User: I'd like to understand what makes a nanobody better against one target, the DUF1284 domain-containing protein from Thermoprotei archaeon. Here are the two starting sequences.
Target: MARLRGHHLICLHFFKPEALGEAFASKARHVLSRLESGEPIIVVDDADEVCSACPYLRGDECAYSEGAEEEIKAMDRDALKLLGLEKGAVTTWSYVKEKVSNVIGEWRSKYCSECEWNKSCFGA
Starting nanobody: EVQLVESGGGLVQAGGSLGLSCSASGLTSSRYSMGWYRQAPGKQREFVARIYANGHALYADTVKGRFTISRDNAKNTVYLQMNSLKPEDTAVYYCSSRESILDQYWGQGTLVTVSS

Here is the predicted structure of the unmutated complex.
């Protein structure tokens, strides 16, 4: 099973992984290929397989700034609420994609206006 | 330049309440979020709460249900109402504002001490 945290269930549908360097891009494409092939997803609440190649990972925590991991966990919980999922749920990428299409407007209004990658994800 | 000024810190007994405020100046956008972080002695600064420009609020699990973040956009001010305080809430509380996730501004901090 692929392990994914809440905000990755939304953002990986749009994110251009080259933005975080080649190691991240290679890992993200590998994971996405598996998801698109129907590999089941288990929802987690901590650093997932995609995080393992992220340049901001420090130990088991996201560290793009002080306190970032706890804020990210709060965003993850909100993502799961929007998607109607809980930690430990098993789902599929196709199910998640359908749900994301219904909630992406709310997600963007909450989080994406201050995100560095907003234009890359959604285009001008 | 962006300046953040916290106020409202002090000594309070466990189970009590305290309100913090933070005034921001020098922001170049009306679309910014504001938040509170805290740092206990010998620990890393940790997230407490954030309120986004649209009024959506996020909370750390350790404070959810006890703390409430709010904002007054006309005054560029964020508030943190802290209820049911515990000794574990003792820390320096820092106000933060950001217009993008990689560019955060910080205040000097205000000390909150919760006595048992």
How does this starting design sit?

Reply: Both chains are numbered sequentially from their first residue, so these are not standard antibody numbers. The structures and the verdicts on binding are all computed from modelled interfaces; no experiment stands behind them.

In the model, the nanobody lies across target helices and the loops beside them. From CDR2, L58 sits among the target's A74, M75 and Y111, while H56 hydrogen-bonds to the target's D78 and Y111 and packs against K110 and Y111. Arginines face an acidic patch: R45 pairs with the target's E66, R50 with E71, and R98 with both E71 and E114. S33 in CDR1 hydrogen-bonds to the target's E114. In CDR3, S100, I101 and L102 run along the target's C-terminal stretch, E114 to E116, with L102 also touching Y64.

User: Trial 1 changes two neighbours in CDR2, L58S/Y59R. What happens?

Reply: The pair is predicted to impair binding strongly, so the starting design remains the running best. Before the swaps, L58 packs on the target's A74, M75 and Y111, and the backbone of Y59 hydrogen-bonds to the target's R77. Afterwards the model gives no dependable pose, so there are no new contacts to read. Serine is small and polar where leucine was greasy, and R59 brings a positive charge near the target's R77; either could hurt, and the trial can't separate them.

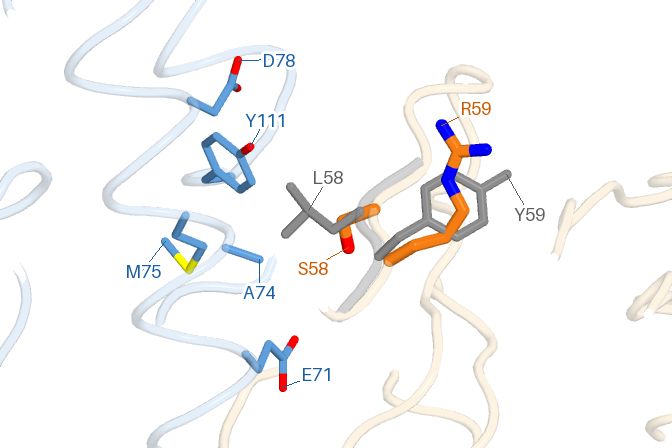
A close-up of L58S/Y59R laid onto the earlier design's pose, with the old side chains gray, the new ones orange, and target residues E71, A74, M75, D78 and Y111 blue. These views use one predicted model apiece and draw its polar contacts as dashes; the discussion ignores those that don't recur across predictions.

User: Trial 2 leaves Y59 alone and makes a milder change, L58V. Does valine work there?

Reply: The predicted effect is strongly negative, and the running best stays as it is. This swap stands alone, so the loss belongs to position 58. Valine is still greasy but smaller than leucine, and probably fills the space between the target's A74, M75 and Y111 less well. That is an inference, since the variant's own pose is too uncertain to show its contacts.

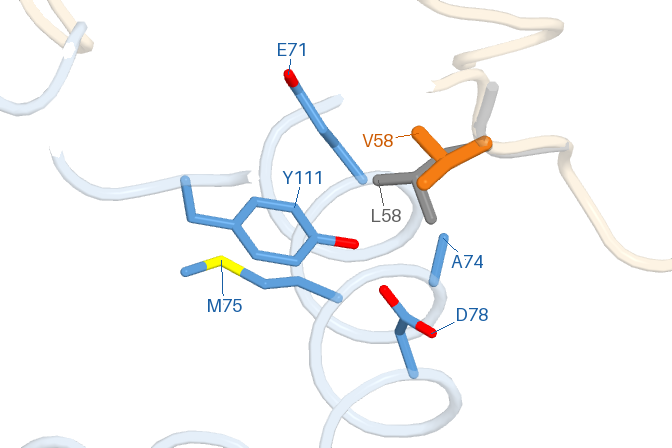
A close-up of L58V beside target residues E71, A74, M75, D78 and Y111.

User: Trial 3 goes larger at the same place and adds a CDR3 change: L58Y/I101K. How does that fare?

Reply: Binding is again predicted to be strongly impaired, and the starting design is kept. The old L58 has its three greasy or aromatic neighbours; the old I101 packs on the target's C115 and shares a backbone-to-backbone hydrogen bond with E114. No trustworthy pose replaces them. Tyrosine may be too bulky for leucine's place, but the lysine arrives with it, so the blame can't be divided.

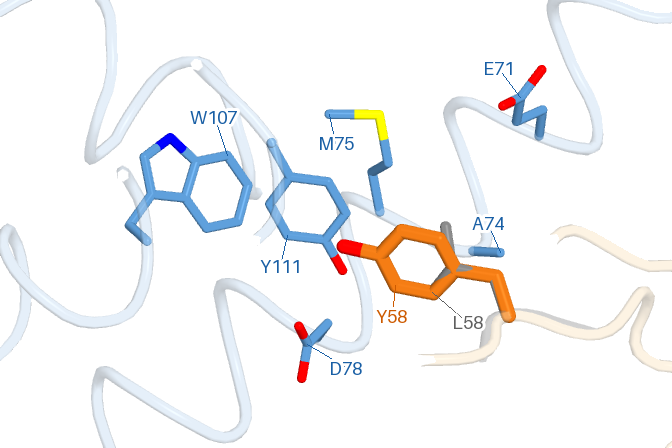
A close-up of L58Y laid onto the earlier design's pose, near target residues E71, A74, M75, D78, W107 and Y111.

User: Trial 4 moves to N54Q in CDR2 with E99K in CDR3. What is the verdict?

Reply: The double swap is predicted to improve binding and becomes the running best. Direct contacts hardly explain it: residue 54 only grazes the target's S109 and K110 before and after, and K99 holds no lasting contact. Elsewhere, the binder's Y32 now packs on the target's E114, and R50 packs on E71. One plausible reason is charge, because E99 sat close to the target's acidic E114 and lysine reverses that sign. The trial doesn't show which swap matters.

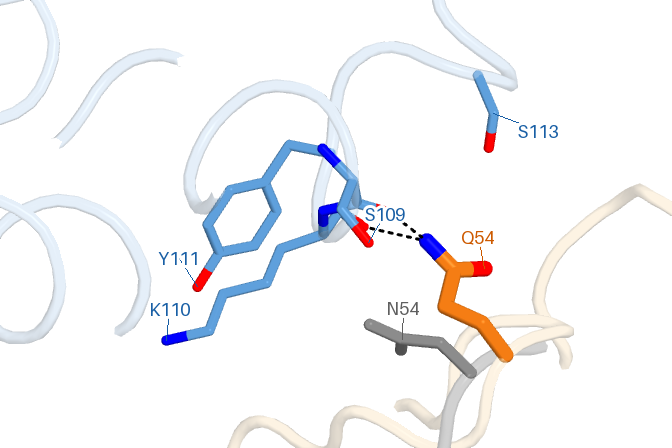
A close-up of N54Q beside target residues S109, K110, Y111 and S113.

User: Trial 5 puts a different charged residue at 101, on that new design: I101R. Which way does it go?

Reply: I101R is predicted to improve binding, and it is carried forward. In the running best, I101 packs on the target's E116. R101 instead packs on the target's Y64, while its backbone hydrogen-bonds to E114 and E116. The binder's Y52 also gains a hydrogen bond to the target's E71. There are costs: Y32 and R50 lose the packing they had just gained, and S33 loses a backbone hydrogen bond to E114. A positive side chain probably suits this acidic neighbourhood.

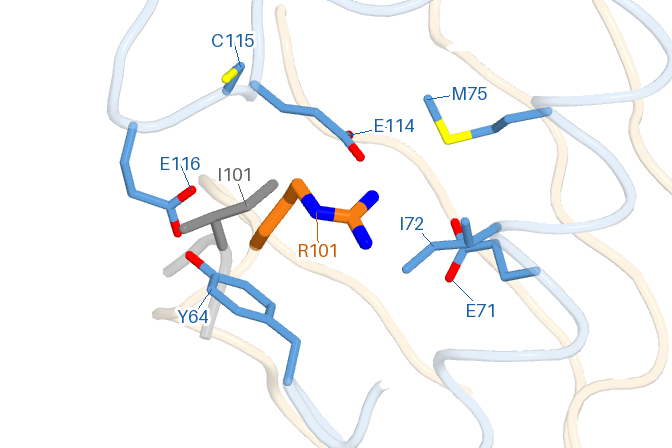
A close-up of I101R with target residues Y64, E71, I72, M75, E114, C115 and E116.

User: Trial 6 is H56Q in CDR2, polar for polar. Does it matter?

Reply: It does: the swap is predicted to impair binding, so H56 stays. The histidine packs on the target's K110 and Y111 and hydrogen-bonds to Y111; the glutamine keeps only the packing on K110. The binder's Y52 and the backbone of A57 pick up contacts with K110, but L58 no longer packs on Y111. Glutamine lacks an aromatic ring, which may be why it is a poorer partner for the target's tyrosine.

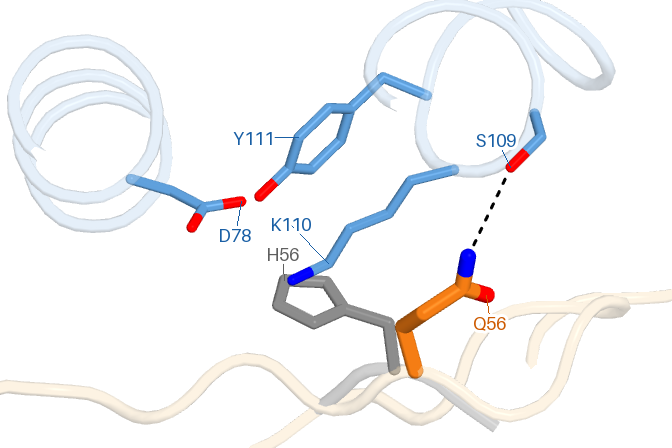
A close-up of H56Q beside target residues D78, S109, K110 and Y111.

User: Trial 7 returns to the CDR2 pair with greasy residues, L58W/Y59L. Is that better suited?

Reply: No, the predicted effect is strongly negative, and the running best is unchanged. The leucine's contacts with the target's A74, M75 and Y111, and the Y59 backbone hydrogen bond to R77, give way to a model without a reliable pose. Tryptophan is greasy enough, so its size may be the trouble, though Y59L could contribute too.

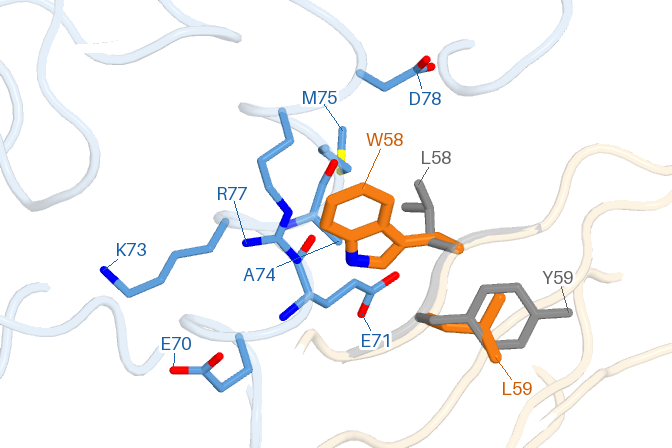
A close-up of L58W/Y59L laid onto the earlier design's pose, near target residues E70, E71, K73, A74, M75, R77 and D78.

User: Trial 8 takes K99 back to the original residue, K99E. What does that show?

Reply: K99E is predicted to impair binding, and K99 is retained. Made alone, the swap indicates that lysine is preferred to glutamate here in the current design. Yet either residue makes only slight contact with the target's E114. Two other contacts disappear: Q54 packing on K110, and the L102 backbone hydrogen bond to E116. Putting a negative charge back near acidic target residues is the likeliest cause.

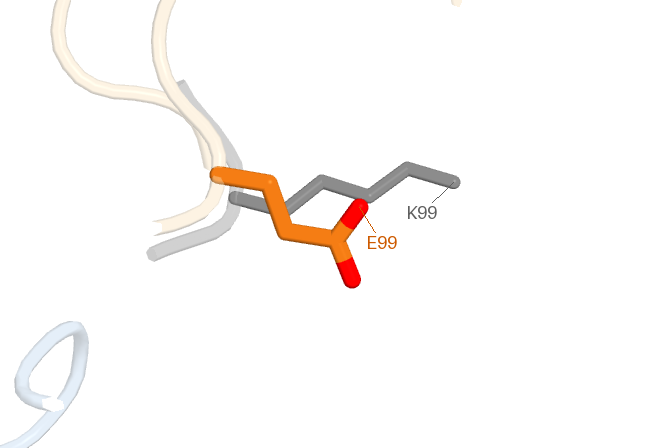
A close-up of K99E, where no target residue is close enough to be drawn.

User: Trial 9 changes two more CDR3 residues, S100K/L102P. How do they do?

Reply: Together they are predicted to improve binding, and both are carried forward. S100 packs on the target's E116; K100 instead packs on E114, and its side chain hydrogen-bonds to the backbone of the target's S113. L102 touches Y64 and E116 and has a backbone hydrogen bond to E116, whereas P102 keeps only Y64. The contacts therefore favour the lysine, whose charge suits E114, but nothing here tests either swap separately.

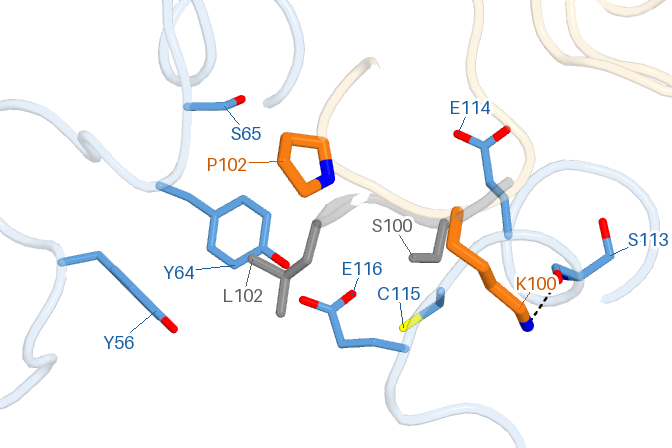
A close-up of S100K/L102P with target residues Y56, Y64, S65, S113, E114, C115 and E116.

User: Trial 10 changes four residues of the running best: Q54N/K99E/K100N/R101Y. What is the result?

Reply: Binding is predicted to be strongly impaired, and none of the four is kept. Some contacts hold up or even improve: the N54 side chain hydrogen-bonds to the backbone of the target's S109, and Y101 retains R101's packing on Y64 and backbone pairing with E114. N100, though, loses the lysine's hydrogen bond to S113. The set also strips three positive charges from CDR3 and adds a negative one, a probable handicap beside the target's E114 and E116. No single swap can be held responsible.

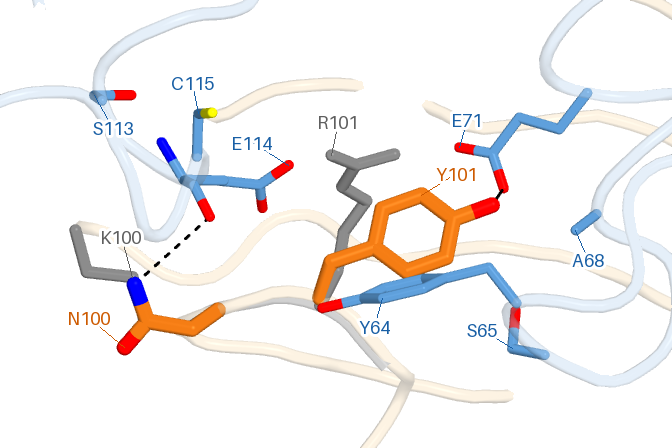
A close-up of R101Y and K100N with target residues Y64, S65, A68, E71, S113, E114 and C115.

User: Trial 11 combines H56Q with K100T. Does glutamine do better in this context?

Reply: The combination is predicted to impair binding, so the running best stands. Q56 packs on the target's K110 but gives up the histidine's hydrogen bonds to D78 and Y111 and its packing on Y111. T100 still packs on E114 but loses the hydrogen bond to the S113 backbone. New hydrogen bonds from Y37 to E71 and from Q54 to S109 don't make up for this in the prediction. Lost polar contacts are a reasonable explanation, with the shares unknown.

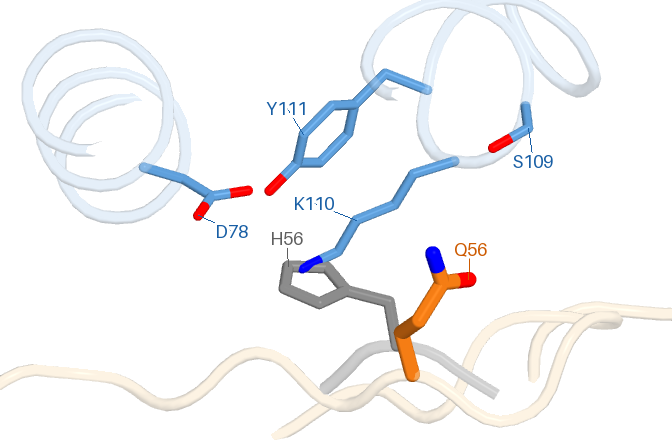
A close-up of H56Q near target residues D78, S109, K110 and Y111.

User: Trial 12 tries a long, charged residue at 58: L58K. Is it tolerated?

Reply: It isn't: the predicted effect is strongly negative, and L58 remains. The leucine packs on the target's A74, M75 and Y111, while the lysine variant yields no pose firm enough to interpret. A positive charge is probably a poor match for these largely greasy surroundings, and here no second swap clouds the result.

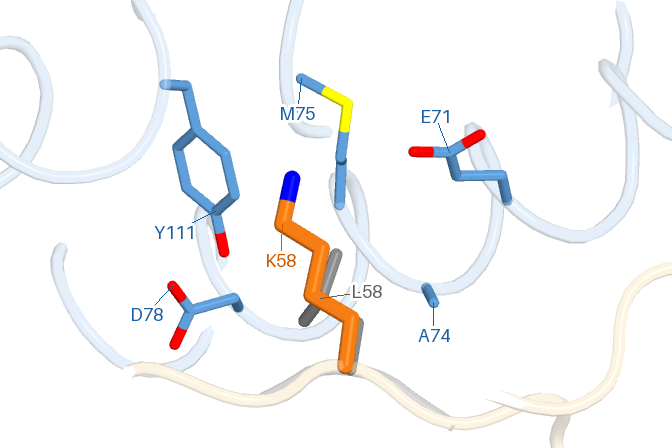
A close-up of L58K laid onto the earlier design's pose, near target residues E71, A74, M75, D78 and Y111.

User: Trial 13 is H56Q again, now alone on the running best. What does it add?

Reply: It is predicted to impair binding here too, so the histidine is kept. Q56 retains packing on the target's K110 but loses the hydrogen bonds to D78 and Y111, and L58 gives up its packing on M75 and Y111. The binder gains a Y37 hydrogen bond to E71 and two contacts with K110, from Y52 and the A57 backbone. As before, the missing aromatic ring offers a modest explanation.

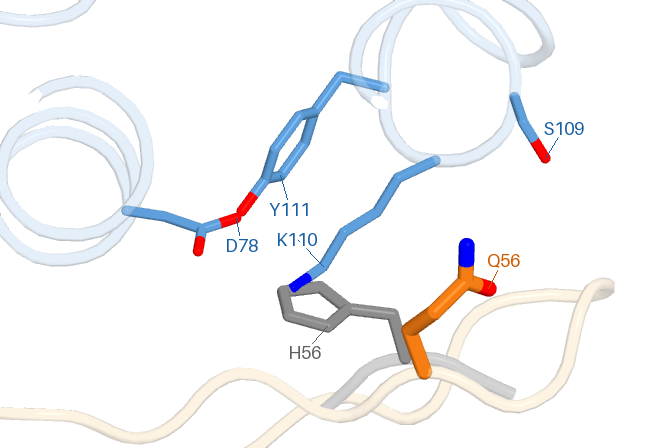
A close-up of H56Q, made alone, near target residues D78, S109, K110 and Y111.

User: Trial 14 turns to CDR1 with S33D. How does aspartate behave there?

Reply: S33D is predicted to impair binding, and the serine stays. S33 hydrogen-bonds to the target's E114; D33 merely packs against it. The binder's Y52 also loses its packing on E114, and Y59 its backbone hydrogen bond to R77, despite small gains by R50 on E71 and K100 on E116. Two negative side chains, D33 and the target's E114, probably repel each other.

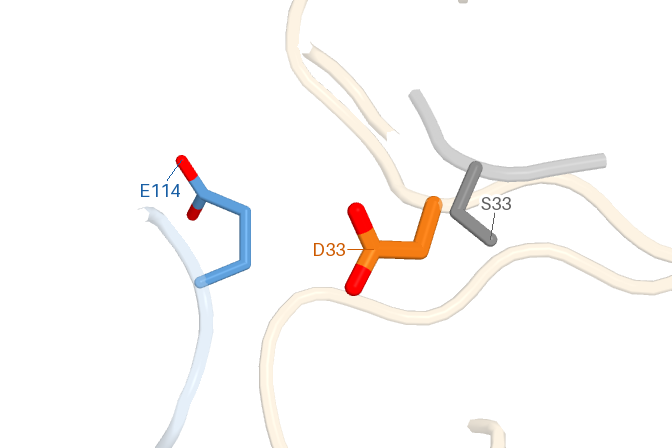
A close-up of S33D beside target residue E114.

User: Trial 15 makes four swaps, R31D/Q54N/H56Q/A57P. What comes of that set?

Reply: The set is predicted to improve binding and becomes the running best. N54 hydrogen-bonds to the target's S109 and packs on S109 and K110, where Q54 made only glancing contact. Q56 keeps K110 but loses D78 and Y111, and the P57 backbone gains a hydrogen bond to K110. D31 touches nothing steadily. D61 also pairs with R77, though K100 loses its hydrogen bond to S113. Since H56Q alone is unfavourable in two earlier trials, its companions probably compensate, but which ones do so is unresolved.

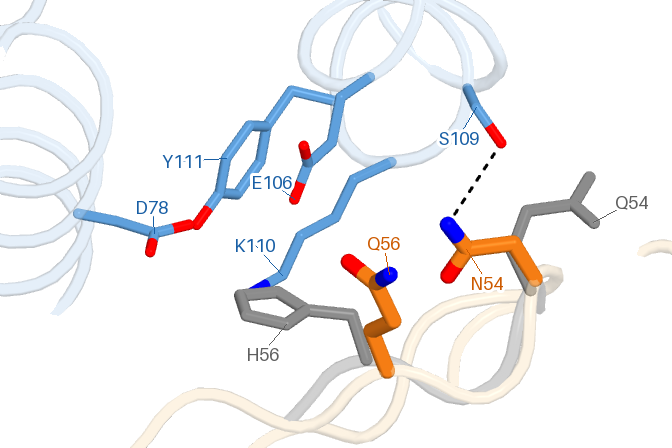
A close-up of H56Q and Q54N with target residues D78, E106, S109, K110 and Y111.

User: Trial 16 goes back to CDR1 and makes S33Y. Is there room for it?

Reply: Probably not: binding is predicted to be strongly impaired, and S33 is kept. The serine's hydrogen bond to the target's E114 is replaced by a model too unsure to read. Tyrosine is much larger than serine, so crowding is the simplest inference.

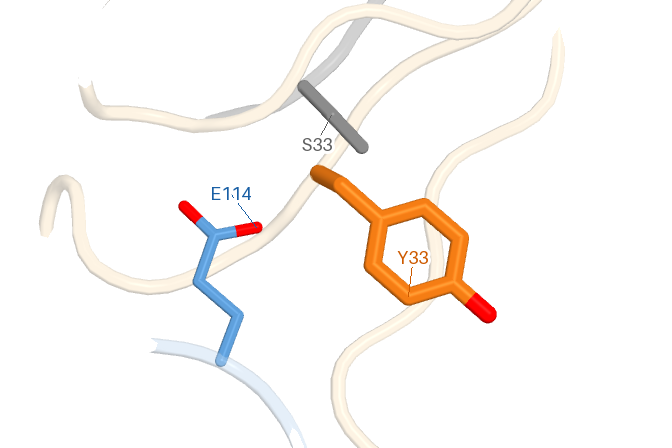
A close-up of S33Y beside target residue E114.

User: Trial 17 shortens two side chains, N54S/K100S. What is the effect?

Reply: The predicted effect is strongly negative, and the running best is unchanged. N54's hydrogen bond to the target's S109 and its packing there and on K110 fade to slight contact. K100's packing on E116 becomes a light touch on E114. L58, R101 and P102 also lose packing, on Y111, E114 and Y64 respectively. Serine is probably too short to replace either residue's reach, but the two losses can't be weighed separately.

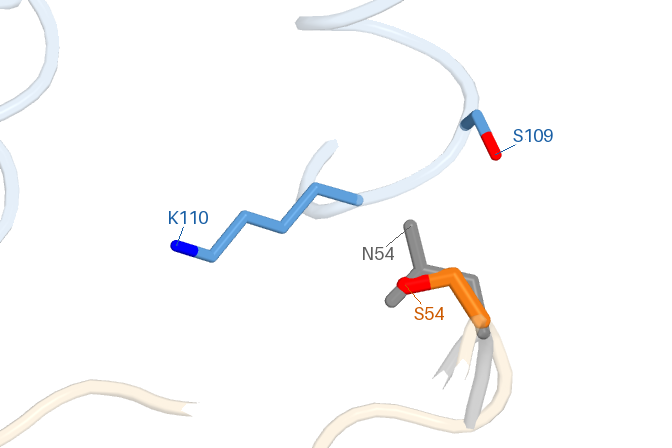
A close-up of N54S beside target residues S109 and K110.

User: Which design stands at the end, and how does it compare with the start?

Reply: The design from trial 15 is the overall best, and its predicted binding is far better than the starting design's. It carries R31D, H56Q, A57P, E99K, S100K, I101R and L102P; position 54 has returned to its original asparagine.
Final nanobody: EVQLVESGGGLVQAGGSLGLSCSASGLTSSDYSMGWYRQAPGKQREFVARIYANGQPLYADTVKGRFTISRDNAKNTVYLQMNSLKPEDTAVYYCSSRKKRPDQYWGQGTLVTVSS

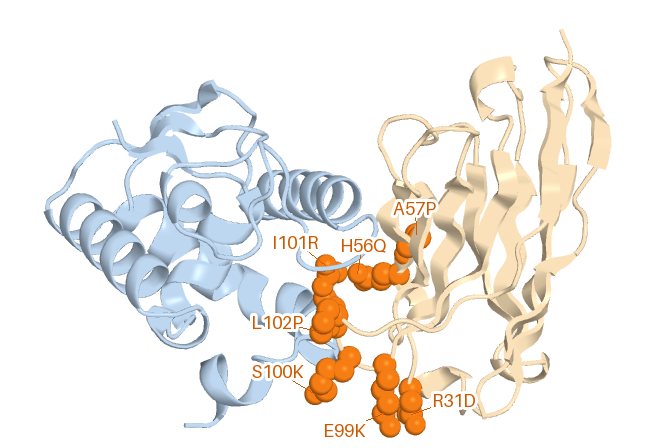
The whole final complex, with the target pale blue, the binder pale orange, and the side chains that differ from the start shown as orange spheres.

User: So what does this target want from a binder?

Reply: The predictions favour a greasy anchor surrounded by well-placed charge. At 58 they favour leucine, against the target's A74, M75 and Y111. Valine and lysine each fail alone in the predictions, and serine, tyrosine and tryptophan fare badly in pairs.

Facing the target's acidic residues, they favour positive side chains. In the final model R45 pairs with E66, R50 with E71, R98 with E71 and E114, and R101 with E71; the first three are never varied. K99 is preferred to glutamate when tested alone, and R101 to isoleucine. K100 looks useful, but it is always changed alongside something else. Negative charge near E114 is best avoided, as S33D and K99E both suggest. Position 33 favours a small, uncharged residue that can hydrogen-bond, and bulk there is predicted to be costly.

Around the target's S109 and K110, N54 appears to suit the final design, though no trial isolates it. Q56 is favoured only as part of the set with R31D, Q54N and A57P; by itself, replacing H56 is predicted to weaken binding. That set is best treated as a unit until its members are tested separately.